Biochemist: The target is the sporulation initiation factor Spo0A C-terminal domain-containing protein from Lachnospiraceae.

Target sequence: MHTKDRIIRQFGITSKYKGYRYLLDAIHIAAENYDECLKVTKDIYPVIAHKYGVTKVSVERDIRTVIEKCWDNNKAYLQELSGYKLSRCPSNSEFIDIIAYKVYCSK

Starting nanobody: QLQLVESGGGLVQAGGSLRLSCTASGSYDYAGWFRQGPGKEREFVAYINEDGTFTYYADSVKGRFTISRDNAKNTLYLQMNSLKSEDTAVYYCAAYIDVDGTEYLVWGKGTRVTVSS

Computed backbone of the complex, before any changes:
């Protein structure tokens, strides 16, 4: 099981969420290109939209839903991963960066 | 309406190379290649962003295929090296255009690639 899959499953999120695969792909792209400092809207969402034949707006929305669920389910674990205090559910970009960094460092 | 025409498909021996082209009738934003093998669903192959500074590949083709674009010619390319029998498919280019803030995905008609053992 890939590191990103193992981490996301700790939030109680499964493939039943449409955005689950989008989020895993976003984390993968961000981790594989971590040194490039990619921007989610400009660089990452288009790849996912293209891959699945959907729009960037749909990708962003469906990822947002999953991230909010991750926050609701286990915000303490997300703070542990980030290494800093999170007073509210992070943006898609921040969440993806937190997880992508962990994946990037585990290589 | 944007038109996309693929060319460069054909019969090639395993281990060989082909270069696919996709000529667009006008400019487009980000784009890429898909393929559909016999009895299989269409699958993602490669992506390139608007200015060609970022590319992304399916794991099955990484290191063997290279996507590129020539925006002056409105043409997208796929260089396919070290071809395998499992690369046999109809290859489609697809490009996004933005019309008044709305994204549209446009597909080409496809070009057939057959890799013989």
């Amino acid at each position: 099981m890939h590191t990103k899959d193992r981490i996301i499953r700790q939030f109680g999120i499964t493939s039943k969420y449409k955005g689950y695969r989008y989020l895993l792909d976003a984390i993968h792209i961000a981790a594989e290109n971590y040194d490039e400092c990619l921007k989610v809207t400009k660089d990452i969402y288009p790849v996912i939209a293209h891959k699945y034949g959907v729009t960037k707006v749909s990708v962003e929305r469906d990822i947002r839903t999953v991230i909010e669920k991750c926050w609701d389910n286990n915000k303490a674990y997300l703070q542990e991963l980030s290494g800093y205090k999170l007073s509210r559910c992070p943006s898609n970009s921040e969440f993806i960066d937190i997880i992508a960094y962990k994946v990037y460092c585990s290589k | 309406q944007l038109q996309l025409v693929e060319s460069g498909g054909g019969l090639v021996q395993a281990g060989g190379s082909l270069r696919l082209s996709c000529t667009a009738s006008g400019s487009y934003d980000y784009a890429g290649w898909f393929r559909q093998g016999p009895g299989k669903e269409r699958e993602f192959v490669a992506y390139i962003n608007e200015d060609g500074t970022f590319t992304y590949y399916a794991d099955s083709v990484k290191g063997r295929f290279t996507i590129s674009r020539d925006n002056a010619k409105n043409t997208l390319y796929l260089q396919m090296n070290s071809l395998k029998s499992e690369d046999t498919a109809v290859y489609y280019c697809a490009a996004y255009i933005d019309v008044d803030g709305t994204e549209y995905l446009v597909w080409g008609k496809g070009t057939r690639v057959t890799v013989s053992s």

Structural biologist: All the structures and binding effects we discuss are computed predictions, not measurements.

Biochemist: Binder Tyr96 touches target Ala49 and His50 and hydrogen-bonds to the Ala49 and Val54 backbone. Does Tyr96 to Glu favour binding or disfavour it?

Structural biologist: Neither, in the prediction, so Tyr96 stays. Glu makes no steady contact, suggesting the tyrosine's interactions bring little net benefit.

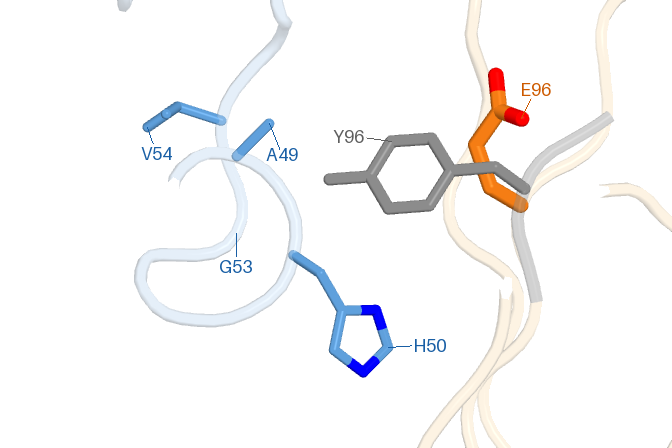
Tyr96 to Glu, with the old side chain gray, the new one orange, and target Ala49, His50, Gly53 and Val54 blue. Here and below, any dashes link polar atoms that lie close in one sampled model; a bond that most other predictions lack is treated as absent in the text.

Biochemist: Binder Gly32 hydrogen-bonds through its backbone to target His50. Is the Gly32 to Asn mutant stronger or weaker than the baseline?

Structural biologist: Far weaker, as predicted, with no reliable binding arrangement. There may be little room for a side chain here.

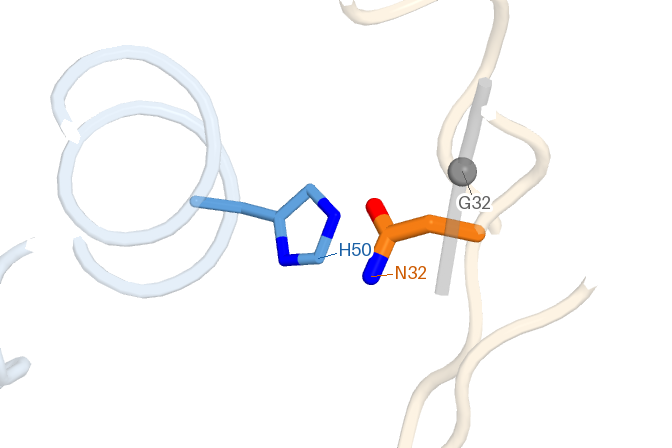
Gly32 to Asn beside target His50.

Biochemist: Binder Phe54 rests against target Asn33, Leu38 and Val47. With only Phe54 to Ala, would binding stay the same?

Structural biologist: No, it is predicted to fall sharply, and the nanobody's placement becomes uncertain. A methyl group is probably too short to replace the ring's contacts.

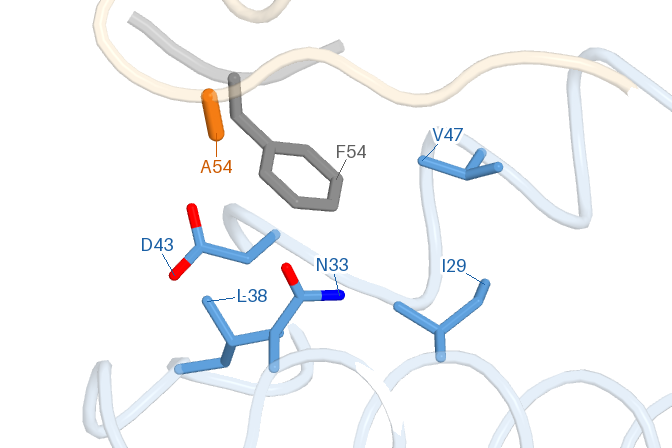
Phe54 to Ala near target Asn33, Leu38 and Val47.

Biochemist: How would you classify Phe54 to Arg, replacing that same ring: enhancing, neutral or detrimental?

Structural biologist: Enhancing for predicted affinity, so this becomes the baseline. Arg54 forms salt bridges with target Glu36 and Asp43, and its long, positive side chain likely suits that acidic patch. Binder Ala46 replaces Gly32 in making a backbone hydrogen bond to target His50. Binder Tyr56 loses contact with target His28, and binder Glu103 its salt bridge to target Lys56.

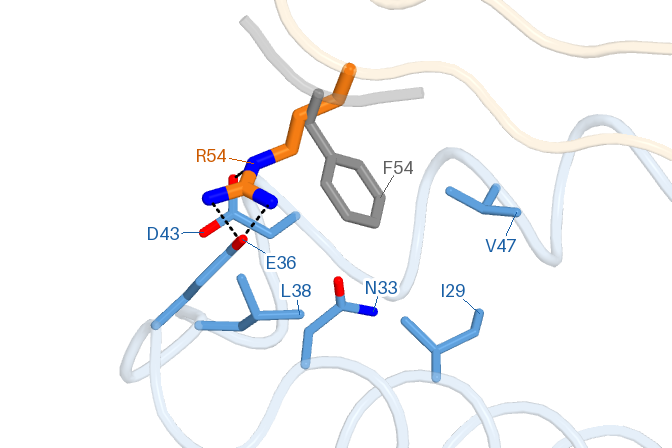
Phe54 to Arg near target Asn33, Glu36, Leu38 and Asp43.

Biochemist: Binder Tyr30 contacts target Pro46, His50 and Lys56, binder Gly32 grazes His50, and binder Tyr47 covers target Pro46, Val47 and His50. Do Tyr30 to Trp, Gly32 to Pro and Tyr47 to Val together gain binding?

Structural biologist: No, they lose heavily in the model, leaving no convincing complex. Altered ring packing or proline's rigid backbone could be responsible, but the changes can't be separated.

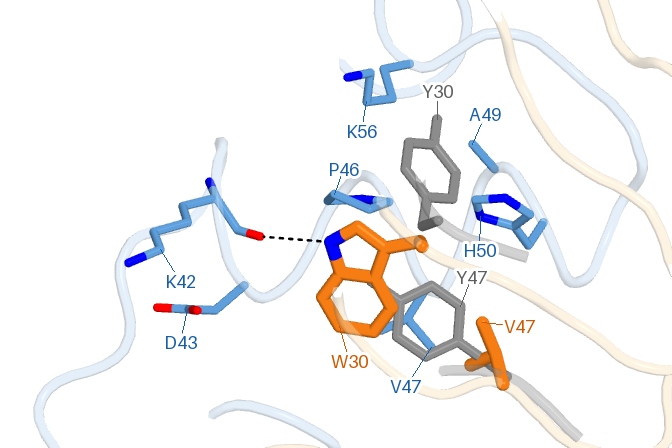
Tyr30 to Trp and Tyr47 to Val around target Pro46, Val47, His50 and Lys56.

Biochemist: Take those two tyrosines and binder Tyr96, which now hydrogen-bonds to the target backbone at Ala49, His50 and Val54. Is combining Tyr30 to Phe, Tyr47 to Phe and Tyr96 to Phe harmful or helpful?

Structural biologist: Very harmful to predicted binding. The rings keep their packing partners, but position 96 loses its hydrogen bonds and the nanobody shifts. At least one hydroxyl seems to matter, though Glu96 lost such bonds without penalty, so the contacts don't explain the drop.

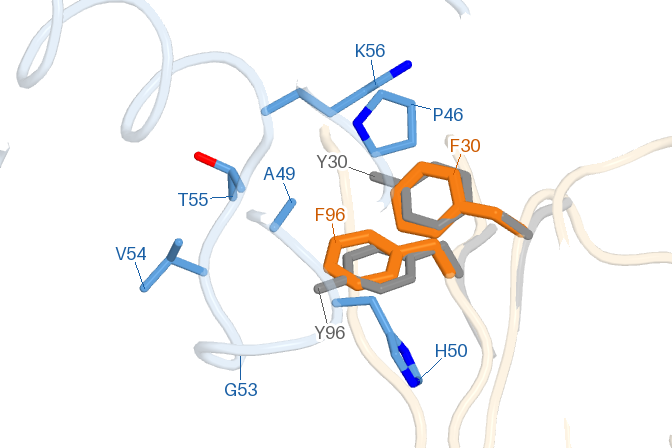
Tyr96 to Phe and Tyr30 to Phe near target Pro46, Ala49, His50 and Val54.

Biochemist: Does Tyr47 to Asn alone, replacing the ring over target Pro46, Val47 and His50, favour or disfavour binding?

Structural biologist: It strongly disfavours modelled binding, and no dependable fit emerges. A small polar amide probably can't cover that largely nonpolar surface.

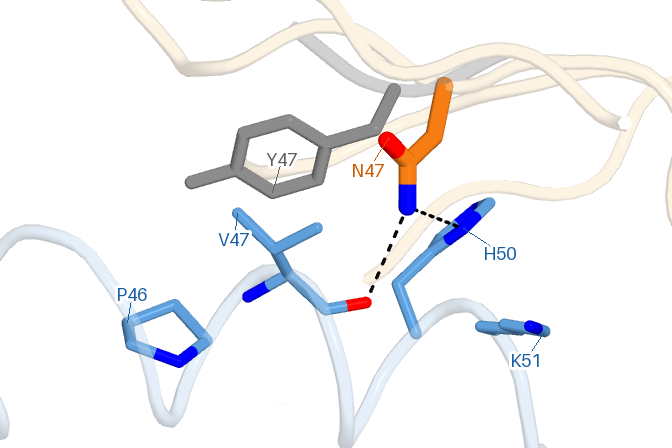
Tyr47 to Asn near target Pro46, Val47, His50 and Lys51.

Biochemist: In the Arg54 baseline, binder Gly32 only brushes target His50. Is Gly32 to Asn stronger or weaker here?

Structural biologist: Weaker, by prediction. Asn32 hydrogen-bonds to target His50, but the nanobody moves and its Ala46 loses that bond. Binder Phe44 leaves target His50 and Lys51 for Val47, while binder Tyr47 gains packing and a hydrogen bond with target Asp43. The rearrangement apparently costs more than the new bonds repay.

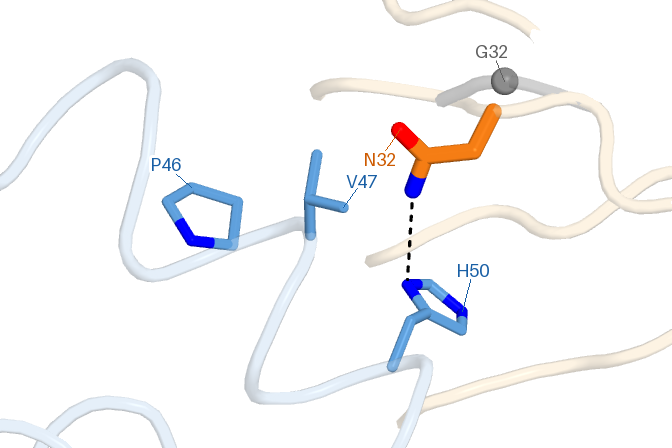
Gly32 to Asn near target Pro46, Val47 and His50, with the old binder laid onto the new pose.

Biochemist: Return to the three binder tyrosines around target His50. Is Tyr30 to Phe with Tyr47 to Lys and Tyr96 to Trp a gain-of-binding mutant?

Structural biologist: No, the computed loss is large, with no trustworthy placement. Putting lysine's charge against a nonpolar patch may contribute, though that change isn't isolated.

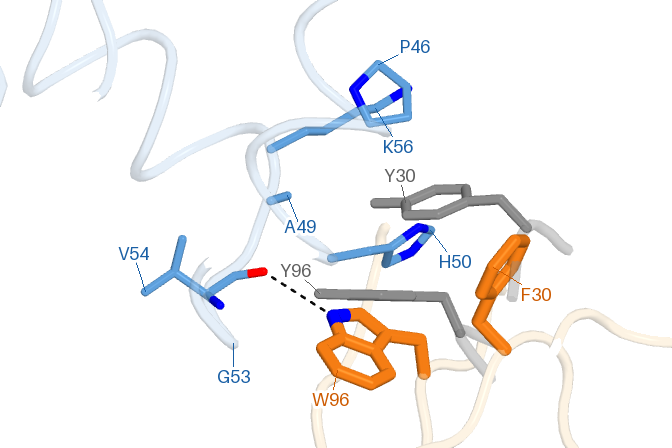
Tyr96 to Trp and Tyr30 to Phe near target Pro46, Ala49, His50 and Lys56.

Biochemist: Is Tyr47 to Trp, a larger ring facing target Pro46, Val47 and His50, harmful or helpful?

Structural biologist: Severely harmful in the prediction, which finds no clear way to bind. Being aromatic seems insufficient, and the site probably needs tyrosine's size and shape.

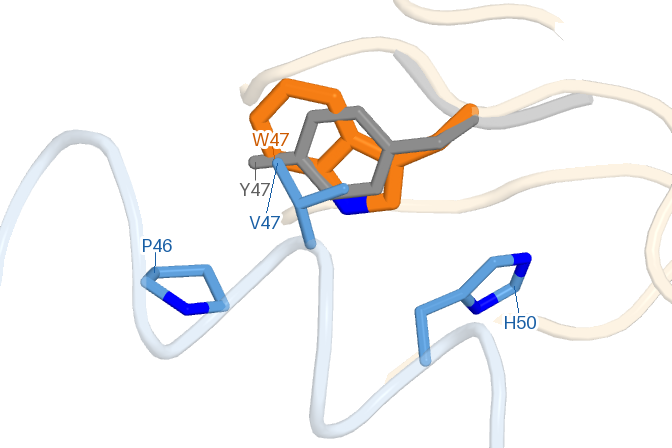
Tyr47 to Trp beside target Pro46, Val47 and His50.

Biochemist: What about Tyr30 to Val, Gly32 to Arg and Tyr47 to Asn, replacing both rings on target Pro46 and the glycine by His50? Does that favour binding?

Structural biologist: It greatly disfavours predicted binding, and the interface is uncertain. Asn47 alone was already damaging, so the other changes' effects remain unknown.

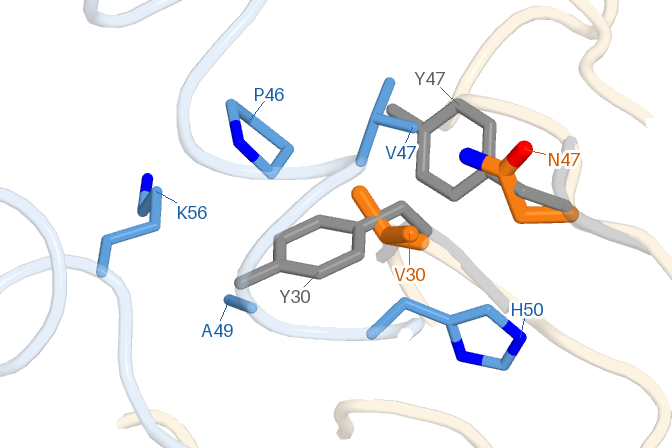
Tyr47 to Asn and Tyr30 to Val near target Pro46, His50 and Lys56, with the mutant laid onto the earlier pose.

Biochemist: Binder Tyr96 still lies against target Ala49 and His50, bonding to the backbone. Is Tyr96 to His helpful or harmful?

Structural biologist: Helpful, as modelled, and it joins the baseline. His96 packs against target His50 and hydrogen-bonds to it, while binder Glu103 gains contact with target Thr55. The smaller polar ring may fit more comfortably.

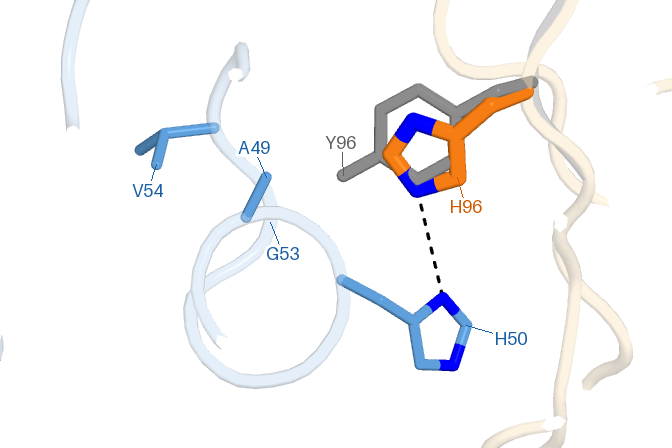
Tyr96 to His near target Ala49, His50, Gly53 and Val54.

Biochemist: Binder Ile97 has no lasting target contact. Does Ile97 to Thr favour or disfavour binding?

Structural biologist: It is predicted to do neither, so the baseline stands. Threonine makes no lasting contact either, which probably explains the tolerance.

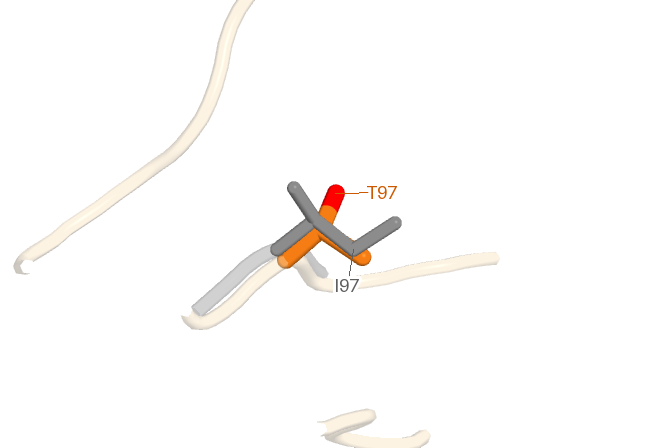
Ile97 to Thr, with no target residue close enough to draw.

Biochemist: Binder Ala31 grazes target His50, while binder Ile97 and Asp98 lack steady contacts. Is a mutant combining Ala31 to Gly, Ile97 to Thr and Asp98 to Thr stronger or weaker?

Structural biologist: Stronger in the prediction, and all three carry forward. Their own contacts are unchanged, but binder His96 now meets target Ala49. The effect may be indirect, through loop shape, and no single change can take the credit.

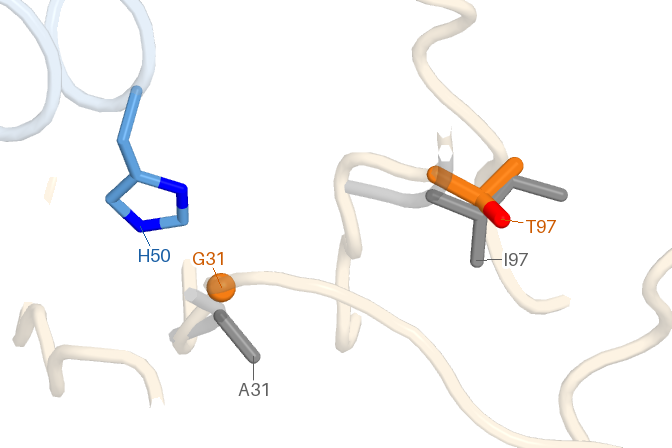
Ala31 to Gly and Ile97 to Thr, with target His50.

Biochemist: Binder Arg54 now pairs with target Glu36. If Arg54 to Ile were the only difference, would binding remain the same?

Structural biologist: No, it is expected to decrease, so Arg54 stays. Isoleucine merely brushes target Asp43, and the lost salt bridge is the likely cost.

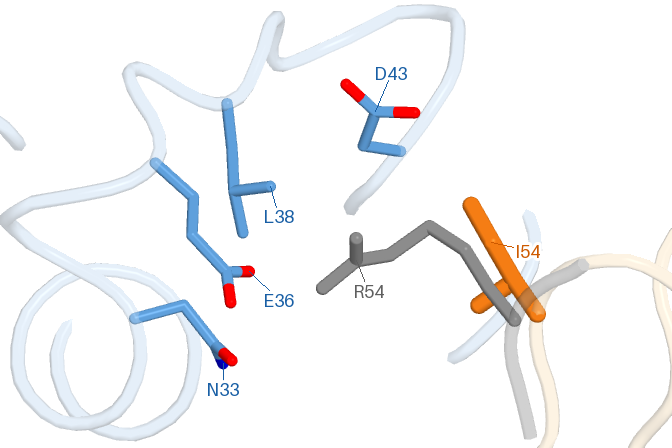
Arg54 to Ile near target Asn33, Glu36, Leu38 and Asp43.

Biochemist: Binder Tyr30 still contacts target Pro46, His50 and Lys56, binder Gly32 skims His50, and binder Leu105 rests on target Gly53. How would you classify Tyr30 to Leu with Gly32 to Glu and Leu105 to Val?

Structural biologist: Highly detrimental to computed affinity, with no credible bound arrangement. Lost packing and crowding at position 32 are both plausible, but can't be told apart.

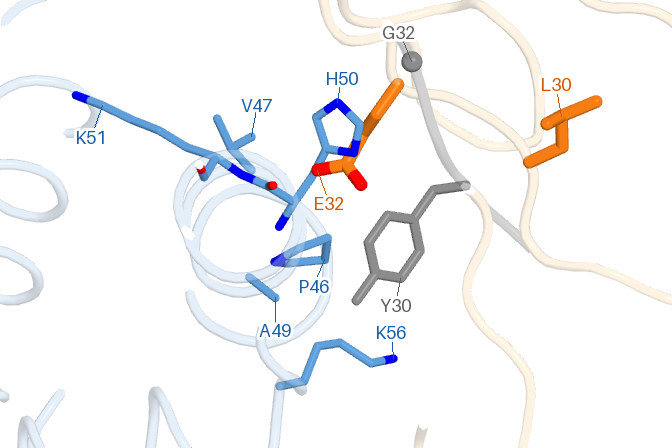
Tyr30 to Leu and Gly32 to Glu near target Pro46, His50 and Lys56, with the mutant laid onto the earlier pose.

Biochemist: Which design comes out best overall?

Structural biologist: The one carrying Ala31 to Gly, Phe54 to Arg, Tyr96 to His, Ile97 to Thr and Asp98 to Thr. It is predicted to be far better than the start, with a confidently modelled interface.

Final sequence: QLQLVESGGGLVQAGGSLRLSCTASGSYDYGGWFRQGPGKEREFVAYINEDGTRTYYADSVKGRFTISRDNAKNTLYLQMNSLKSEDTAVYYCAAHTTVDGTEYLVWGKGTRVTVSS

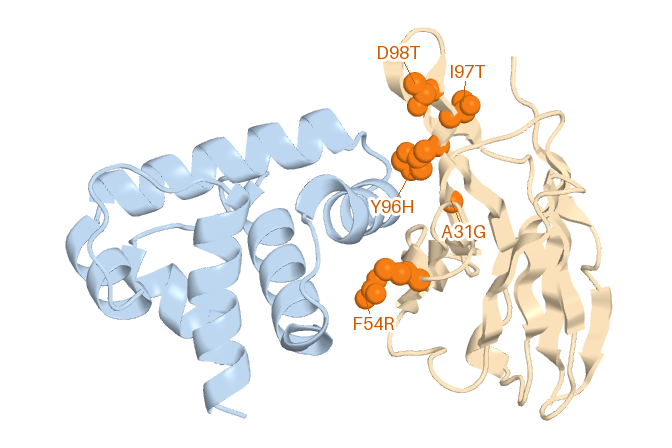
The final complex, with the target pale blue, the binder pale orange, and side chains that differ from the start as orange spheres.

Biochemist: What does this target want from a binder?

Structural biologist: The predictions favour aromatic rings around the target helix bearing Pro46, Val47, His50 and Lys51, supplied by binder Tyr30, Phe34, Phe44, Tyr47 and Tyr56. Binder Ala46 adds a backbone hydrogen bond to target His50, while binder Glu103 and Leu105 meet the target stretch from Gly53 to Lys56. They also favour arginine at binder position 54, reaching target Glu36, and a compact histidine at 96, beside target Ala49. Binder Gly31, Thr97 and Thr98 help as a set.

The predictions argue against small or aliphatic residues at 54, against shrinking or enlarging Tyr47, and against adding a side chain at Gly32. Keeping Tyr30 looks prudent, though it was only ever changed alongside other residues.